The target is methylated-DNA--protein-cysteine methyltransferase from Erysipelotrichaceae.

Target sequence: MYFDDYFSPLGKMRITSDGEAITGCWFEDQKQPATKSERSPCPVIVQAKQWLDAYFQGERVPVTFPLRPDGTPFQKEVLATLTNLAYGQTTTYQAVARQMNKGSARAVGRAVARNPILILIPCHRVLGANGKLTGYAGGLARKEALLRREGVL

Starting binder sequence: MDRREKKRLFRELLRELRRLKRRRERRIRRRRKRRRFRRLVNETARFARGLVRKGRYRLAFEILYTQFKKQGGGDRRILRRIARFLARR

Computed backbone of the complex, before any changes:
Amino acid sequence: MYFDDYFSPLGKMRITSDGEAITGCWFEDQKQPATKSERSPCPVIVQAKQWLDAYFQGERVPVTFPLRPDGTPFQKEVLATLTNLAYGQTTTYQAVARQMNKGSARAVGRAVARNPILILIPCHRVLGANGKLTGYAGGLARKEALLRREGVL
Amino acid sequence: MDRREKKRLFRELLRELRRLKRRRERRIRRRRKRRRFRRLVNETARFARGLVRKGRYRLAFEILYTQFKKQGGGDRRILRRIARFLARR
Repeated sequence: MYFDDYFSPLGKMRITSDGEAITGCWFEDQKQPATKSERSPCPVIVQAKQWLDAYFQGERVPVTFPLRPDGTPFQKEVLATLTNLAYGQTTTYQAVARQMNKGSARAVGRAVARNPILILIPCHRVLGANGKLTGYAGGLARKEALLRREGVL
Repeated sequence: MDRREKKRLFRELLRELRRLKRRRERRIRRRRKRRRFRRLVNETARFARGLVRKGRYRLAFEILYTQFKKQGGGDRRILRRIARFLARR
């Protein structure tokens, strides 16, 4: 397992990989860092960091490296559906369930809340009814900031 | 003026128009880059100000310091920028 830190405009993030694909990307502003003492980067983590640099500079770039989120088959289907959301495009939990022809807005919401690969899998682009932000694994303040960067808000 | 002179002058005009077009394109690119940078700095500040309101002062400082350090300058200048930025609202 490989990891590195990324210092984003919204706080420090950790990026993880199995060597071939990105497996995690999350904010580390709470606590308990892993007890590992040493970074272990790899080529796909370098690609992810370069992508995040471009994203935070306002560029609309495709993700050209593999993402491998862990989760149940339903969660993986939800996350795969989200990868089709373009920069500045939003959807709703209900619309995702309808597109998948399974689940419910609530079930989609639970799966989105457990997204292990923030920003690269754009769960911040999924809104509740009436445009409410409702939840985000990185916190609602960051969800709002990401949406403002994308011109949604 | 003979036909050959008109052709030469026309070719020179086309070269000038291309130069002006390239200069305009560079100016537009530079302006877009400055606008994008300003927007990103403002959005980072908005997020950091929200953290201050929630009592997350250390995180807000780290975010702003990291952002402003990318522009260069000494720590005193960066600290002054952070102070002015947070004090504006």

All structures and binding changes described here are computational predictions, not experimental observations.

## Design 1: position 47

In the binder's second helix, phenylalanine 47 changes to tyrosine. Phe47 rests against the target's Leu10, Ala141 and Arg142. Predicted affinity is lower, and the starting design remains the baseline. The variant cannot be placed on the target with confidence, so the effect of the added hydroxyl is unclear.

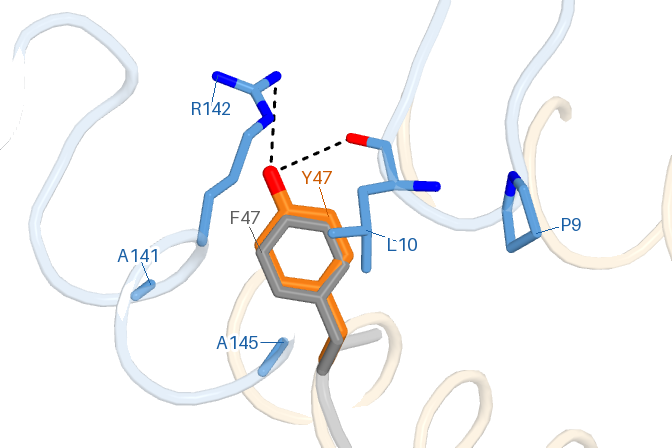
Phenylalanine 47 to tyrosine near Leu10, Ala141 and Arg142, with the old side chain gray, the new one orange and target residues blue. Throughout, dashed lines are the polar contacts of just the one model drawn; the description keeps to bonds found in a majority of the models.

## Design 2: positions 47 and 71

Phenylalanine 47, beside the same target residues, again changes to tyrosine, along with glutamine 71 to tyrosine in the third helix. Gln71 has no lasting target contact. The pair is computed to be favorable, and both changes enter the baseline.

Tyr47 keeps the old packing, adds the target's Ala145 and hydrogen-bonds to Arg142, while the binder's Ile63 gains contact with Pro9. Only Tyr71 distinguishes this from design 1, so it evidently matters, perhaps indirectly, since it makes no steady contact here.

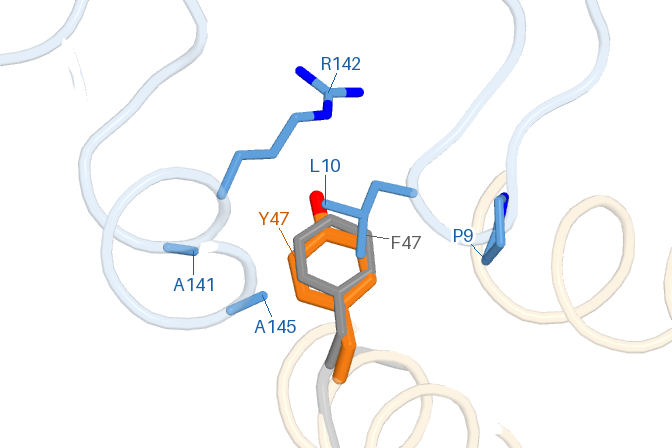
Phenylalanine 47 to tyrosine among the target's Leu10, Ala141, Arg142 and Ala145.

## Design 3: position 63

Isoleucine 63, in the third helix, changes to histidine. The isoleucine covers the target's loop at Pro9, Leu10 and Gly11. Predicted binding is greatly reduced. No reliable pose emerges, but a polar ring plausibly suits this nonpolar patch poorly.

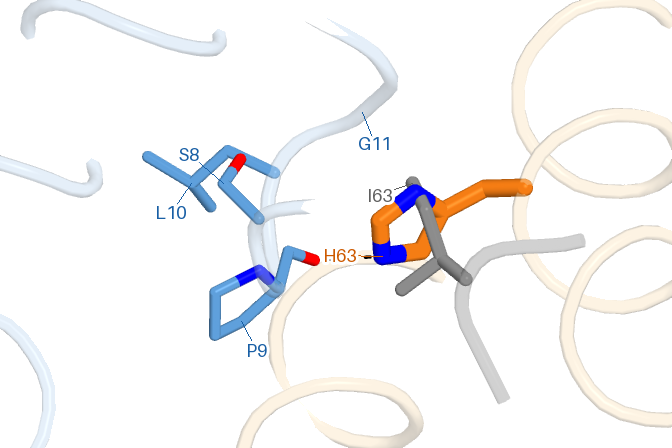
Isoleucine 63 to histidine beside the target's Pro9, Leu10 and Gly11.

## Design 4: positions 36 and 43

Arginine 36 changes to isoleucine and glutamate 43 to lysine, both in the second helix. Arg36 lies against the target's Gln57 and Gly58, while Glu43 grazes Arg148 and Arg149. The design scores far below the baseline, and its placement is uncertain. Lysine may be repelled by those arginines, though neither change is tested alone.

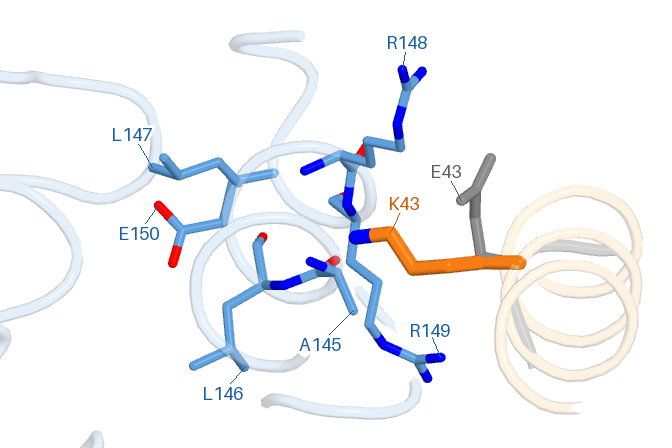
Glutamate 43 to lysine, overlaid on the earlier pose near the target's Arg148 and Arg149.

## Design 5: positions 36 and 46

Arginine 36 changes to phenylalanine and arginine 46 to methionine. Arg36 touches the target's Gln57 and Gly58, and Arg46 leans on Arg148 despite their shared charge. Together the changes are predicted to be strongly deleterious. Without a dependable pose, their effects cannot be separated, but removing a like-charge pairing clearly guarantees no gain.

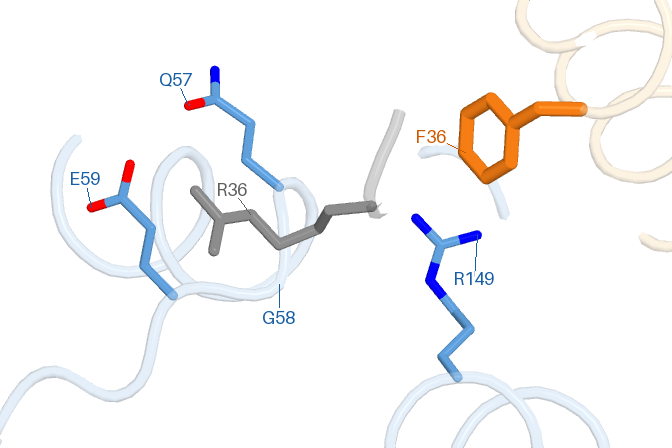
Arginine 36 to phenylalanine, overlaid on the earlier pose by the target's Gln57, Gly58 and Glu59.

## Design 6: position 39

Arginine 39, in the second helix, changes to glutamate. The arginine hydrogen-bonds to the backbone of the target's Arg148 and Arg149. Predicted affinity is much lower, with no trustworthy pose. Backbone carbonyls need a hydrogen-bond donor, and arginine's long, positive side chain probably serves them in a way glutamate cannot.

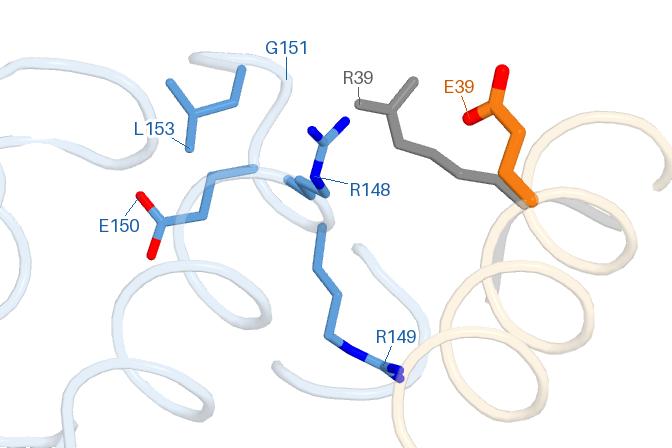
Arginine 39 to glutamate, overlaid on the earlier pose near the target's Arg148 and Arg149.

## Design 7: positions 39 and 56

Arginine 39 changes to glutamine and arginine 56, in a binder loop, to lysine. Arg39 bonds to the target backbone at Arg148 and Arg149, and Arg56 forms a salt bridge with Asp29. The combination is computed to be highly unfavorable, and the binder's position is unresolved. Glutamine may lack the necessary reach or charge, but the lysine could also contribute.

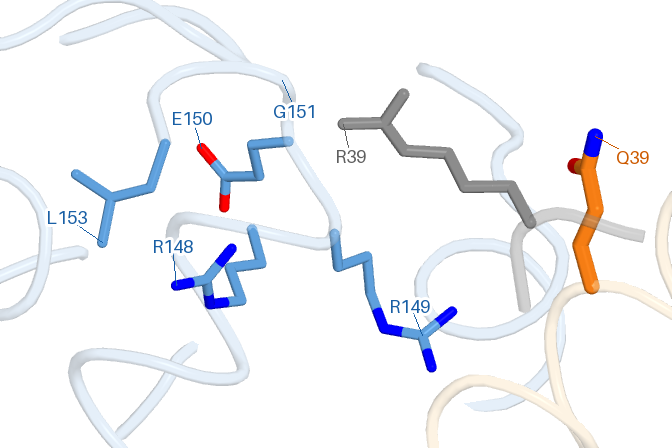
Arginine 39 to glutamine beside the target's Arg148, Arg149 and Glu150.

## Design 8: position 43

Glutamate 43, which only brushes the target's Arg148 and Arg149, changes to glutamine. Predicted binding is sharply reduced, and no convincing pose is found. Glutamine keeps the shape but removes the charge, suggesting that an acid matters here even with little direct contact. It may offset the arginines crowded on both sides of the interface.

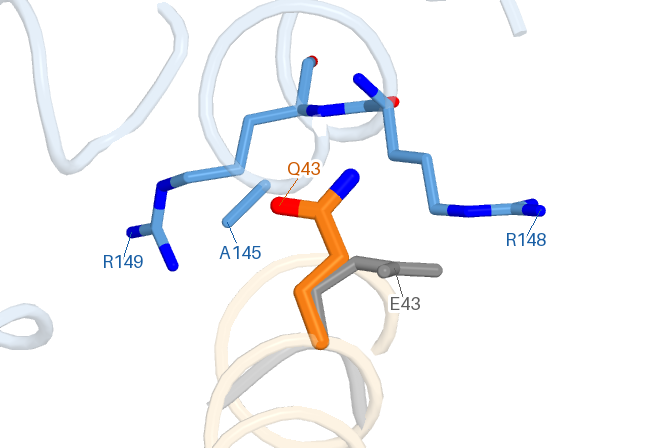
Glutamate 43 to glutamine, overlaid on the earlier pose by the target's Ala145, Arg148 and Arg149.

## Design 9: position 67

Glutamine 67, in the third helix, changes to methionine. The glutamine makes glancing contact with the target's Pro9. Predicted affinity is much higher, and this design becomes the baseline.

Met67 itself has no steady target contact. However, the binder's Leu40 and Thr44 now pack against Pro9, with Leu40 leaving Gln57, and its Lys70 forms a salt bridge with Asp53. Replacing a polar amide may help the two helices settle around the proline.

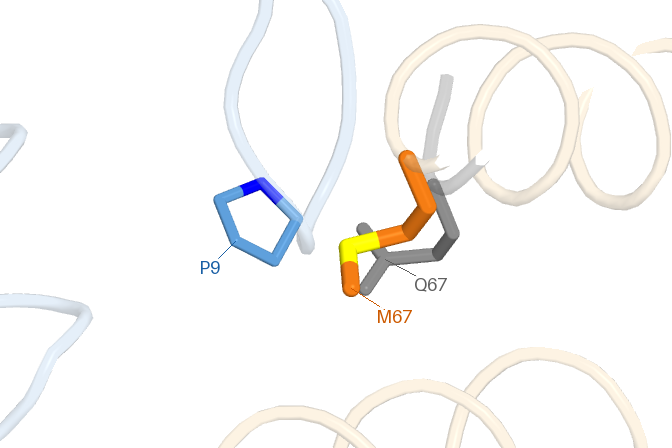
Glutamine 67 to methionine near the target's Pro9.

## Design 10: position 63

Isoleucine 63 changes to histidine on the new baseline, where it still covers the target's Pro9, Leu10 and Gly11. The change is predicted to be strongly deleterious.

The binder shifts, and His63 touches the target's Phe7, Gly11 and Lys12 and hydrogen-bonds to the backbone of Ser8 and Lys12. The binder's Glu43 gains a salt bridge with Arg149, while its Arg46 leaves Arg148. The new polar bonds apparently do not repay the lost packing on Pro9 and Leu10.

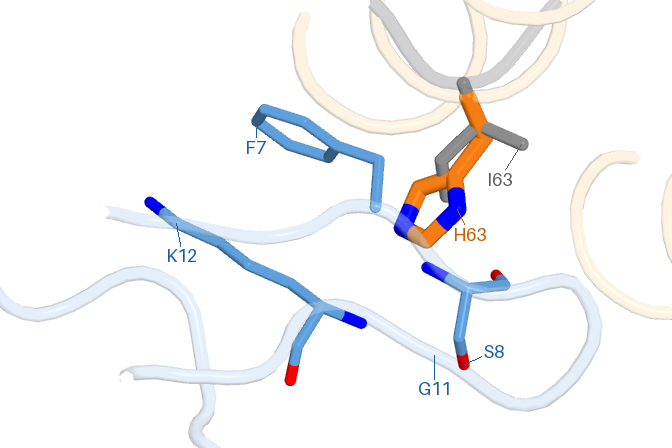
Isoleucine 63 to histidine by the target's Phe7, Ser8, Gly11 and Lys12, with the old binder overlaid on the new pose.

## Design 11: position 36

Arginine 36, now resting on the target's Gly58, changes to asparagine. Predicted binding is improved, and the change is carried forward.

Asn36 keeps the Gly58 contact, while the binder's Arg39 loses its backbone hydrogen bond to Arg148. The contacts do not explain the gain. A small, neutral, polar residue may simply suffice here while trimming the binder's large positive charge.

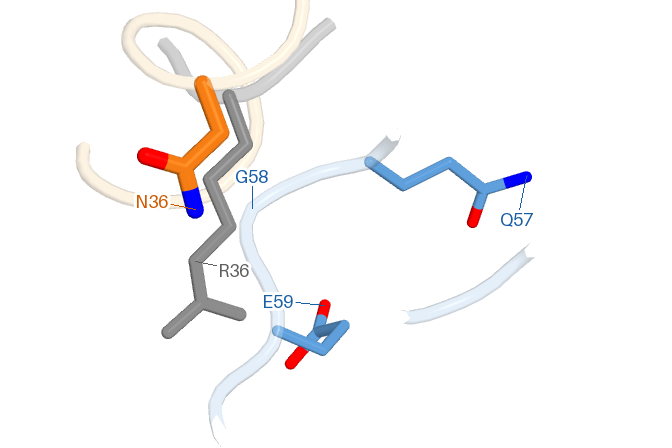
Arginine 36 to asparagine beside the target's Gln57, Gly58 and Glu59.

## Design 12: position 63

With Asn36 in place, isoleucine 63 changes to histidine over the target's Pro9, Leu10 and Gly11. The design scores below the baseline.

His63 makes the same contacts as in design 10, and the binder again shifts. Its Asn36 gains a hydrogen bond to the target's Gln57 backbone, but its Thr44 loses Pro9. Weaker coverage of the proline is again a likely cost.

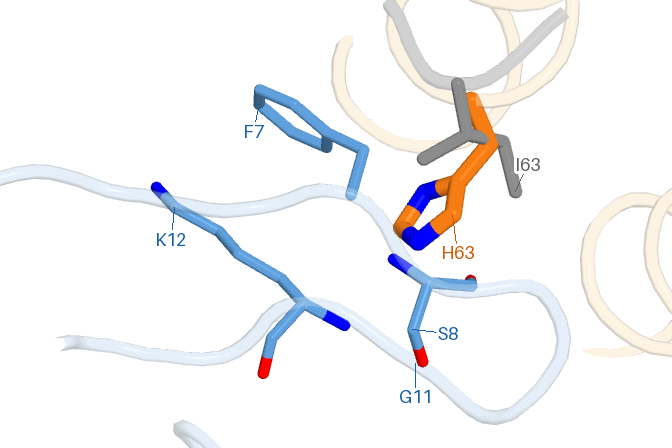
Isoleucine 63 to histidine near the target's Phe7, Ser8 and Lys12, with the old binder overlaid on the new pose.

## Design 13: positions 63 and 70

Isoleucine 63 changes to histidine and lysine 70 to arginine. Ile63 sits on the target's Pro9 loop, and Lys70, further along the third helix, pairs with Asp53. Predicted affinity is far lower.

Arg70 keeps the salt bridge and packs against Asp53, while His63 again moves toward the target's Phe7 and Lys12 in a shifted pose. The drop exceeds that in design 12, suggesting that arginine adds a cost.

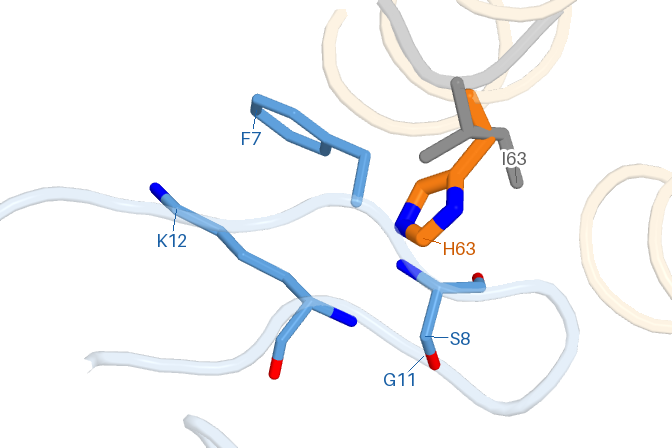
Isoleucine 63 to histidine by the target's Phe7, Gly11 and Lys12, with the old binder overlaid on the new pose.

## Design 14: position 38

Arginine 38, a second-helix residue without lasting target contact, changes to alanine. Predicted binding is essentially unchanged, and the baseline keeps its arginine. Alanine makes no contact either, so this position probably contributes little to the interface.

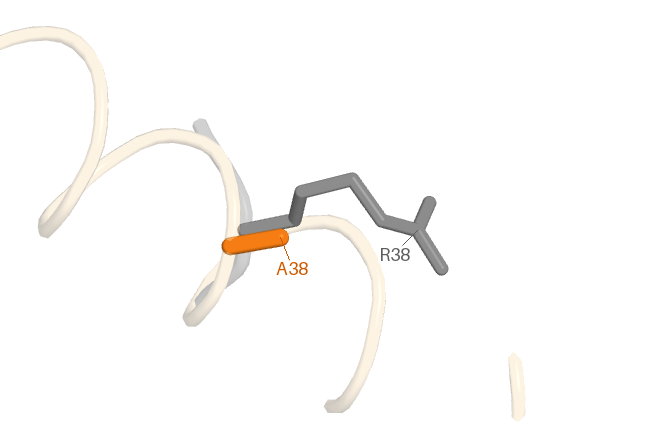
Arginine 38 to alanine, with no target residue close enough to draw.

## Design 15: positions 10 and 63

The binder's phenylalanine 10, in its first helix, changes to valine, and isoleucine 63 to histidine. Phe10 has no steady target contact, whereas Ile63 covers the Pro9 loop. The pair is computed to be unfavorable.

Val10 makes no contact, and His63 repeats its earlier interactions in a displaced pose. The resemblance to design 12 points to histidine as the main cause.

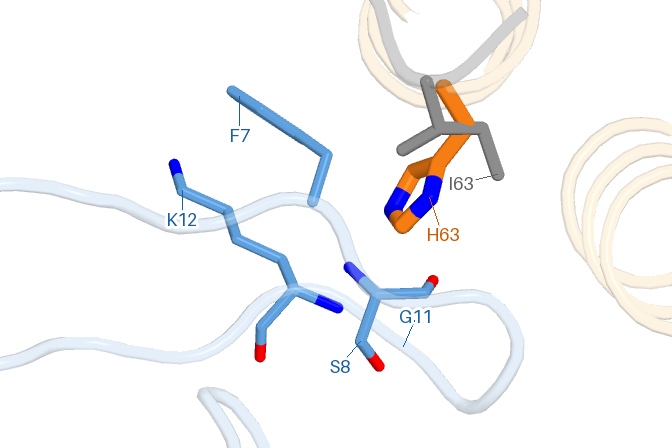
Isoleucine 63 to histidine near the target's Phe7, Ser8 and Gly11, with the old binder overlaid on the new pose.

## Design 16: position 3

Arginine 3, in the first helix and without steady target contact, changes to glutamate. The change is predicted to be neutral and is not kept. Glu3 also stays clear of the target, which probably explains why reversing the charge matters so little.

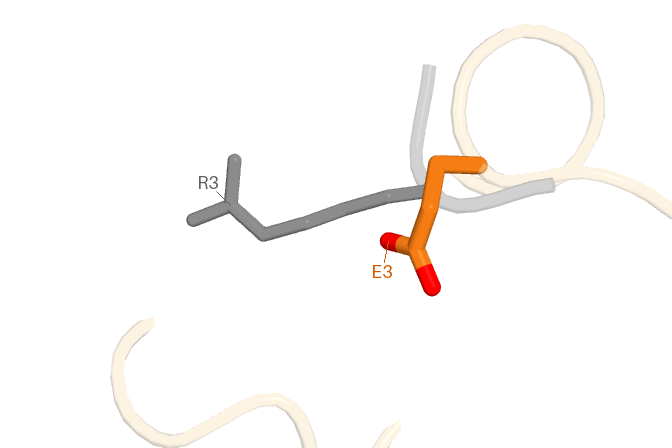
Arginine 3 to glutamate, with no target residue near enough to show.

## Design 17: position 70

Lysine 70, which forms a salt bridge with the target's Asp53, changes to arginine alone. Predicted affinity is lower.

Arg70 retains the bridge and adds a hydrogen bond to the target's Phe7 backbone, so the contacts do not account for the loss. Its bulkier tip may fit less comfortably, consistent with design 13.

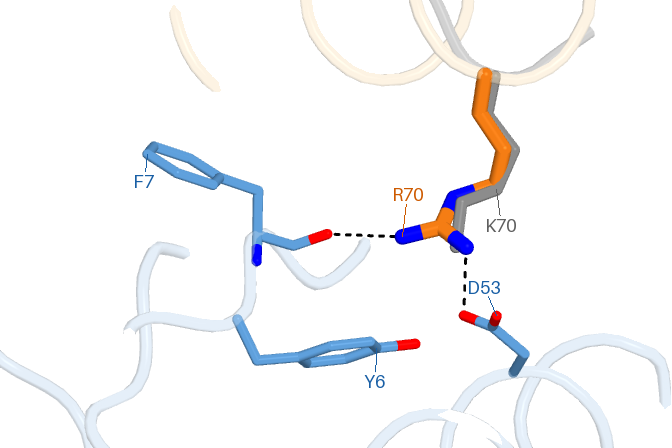
Lysine 70 to arginine among the target's Tyr6, Phe7 and Asp53.

## Design 18: position 63

Isoleucine 63, packed against the target's Pro9, Leu10 and Gly11, changes to methionine. This design scores below the baseline.

Met63 touches the target's Phe7 and Gly11 instead. The binder shifts much as with histidine, its Thr44 leaving Pro9 and its Arg46 leaving Arg148. Since methionine is also nonpolar, isoleucine's compact, branched shape seems to matter as well.

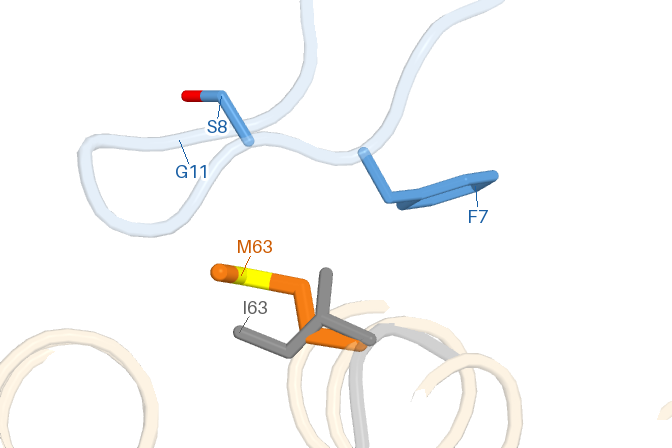
Isoleucine 63 to methionine by the target's Phe7, Ser8 and Gly11, with the old binder overlaid on the new pose.

## What the predictions favor

The best design is design 11, which carries Asn36, Tyr47, Met67 and Tyr71. Its predicted binding is greatly improved over the start, and its interface is modelled with confidence.

Final binder sequence: MDRREKKRLFRELLRELRRLKRRRERRIRRRRKRRNFRRLVNETARYARGLVRKGRYRLAFEILYTMFKKYGGGDRRILRRIARFLARR

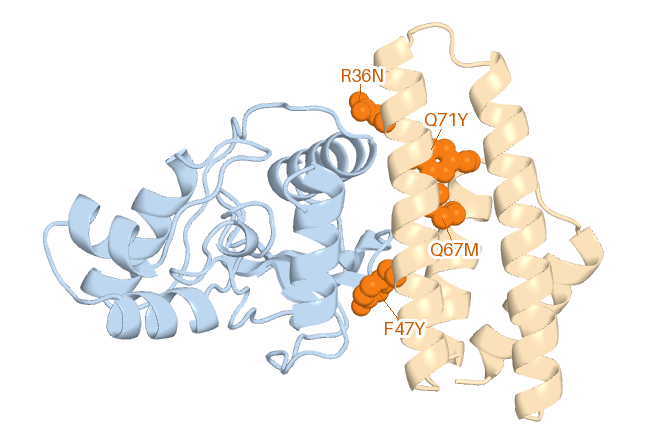
The final complex, with the target pale blue, the binder pale orange and side chains that differ from the start as orange spheres.

The predictions favor close packing around the target's Pro9 and Leu10 by the binder's Leu40, Thr44, Tyr47 and Ile63. Position 63 does best with branched, nonpolar isoleucine, and methionine at 67 seems to help indirectly. Tyr47, which hydrogen-bonds to the target's Arg142, is favored together with Tyr71, which bonds to Gln57 in the final model.

Around this core, the binder does best with arginine at 39 and an acid at 43, facing the target's Arg148 and Arg149, lysine at 70 for Asp53, and a small polar residue at 36 against Gly58. Its Arg46 and Arg56 keep their contacts with Arg148 and Asp29, though neither is tested alone. Binder positions 3 and 38 tolerate the changes tried.

The predictions argue against removing the acid at 43, placing one at 39, using arginine at 70, or trading isoleucine's fit on the Pro9 loop for extra hydrogen bonds.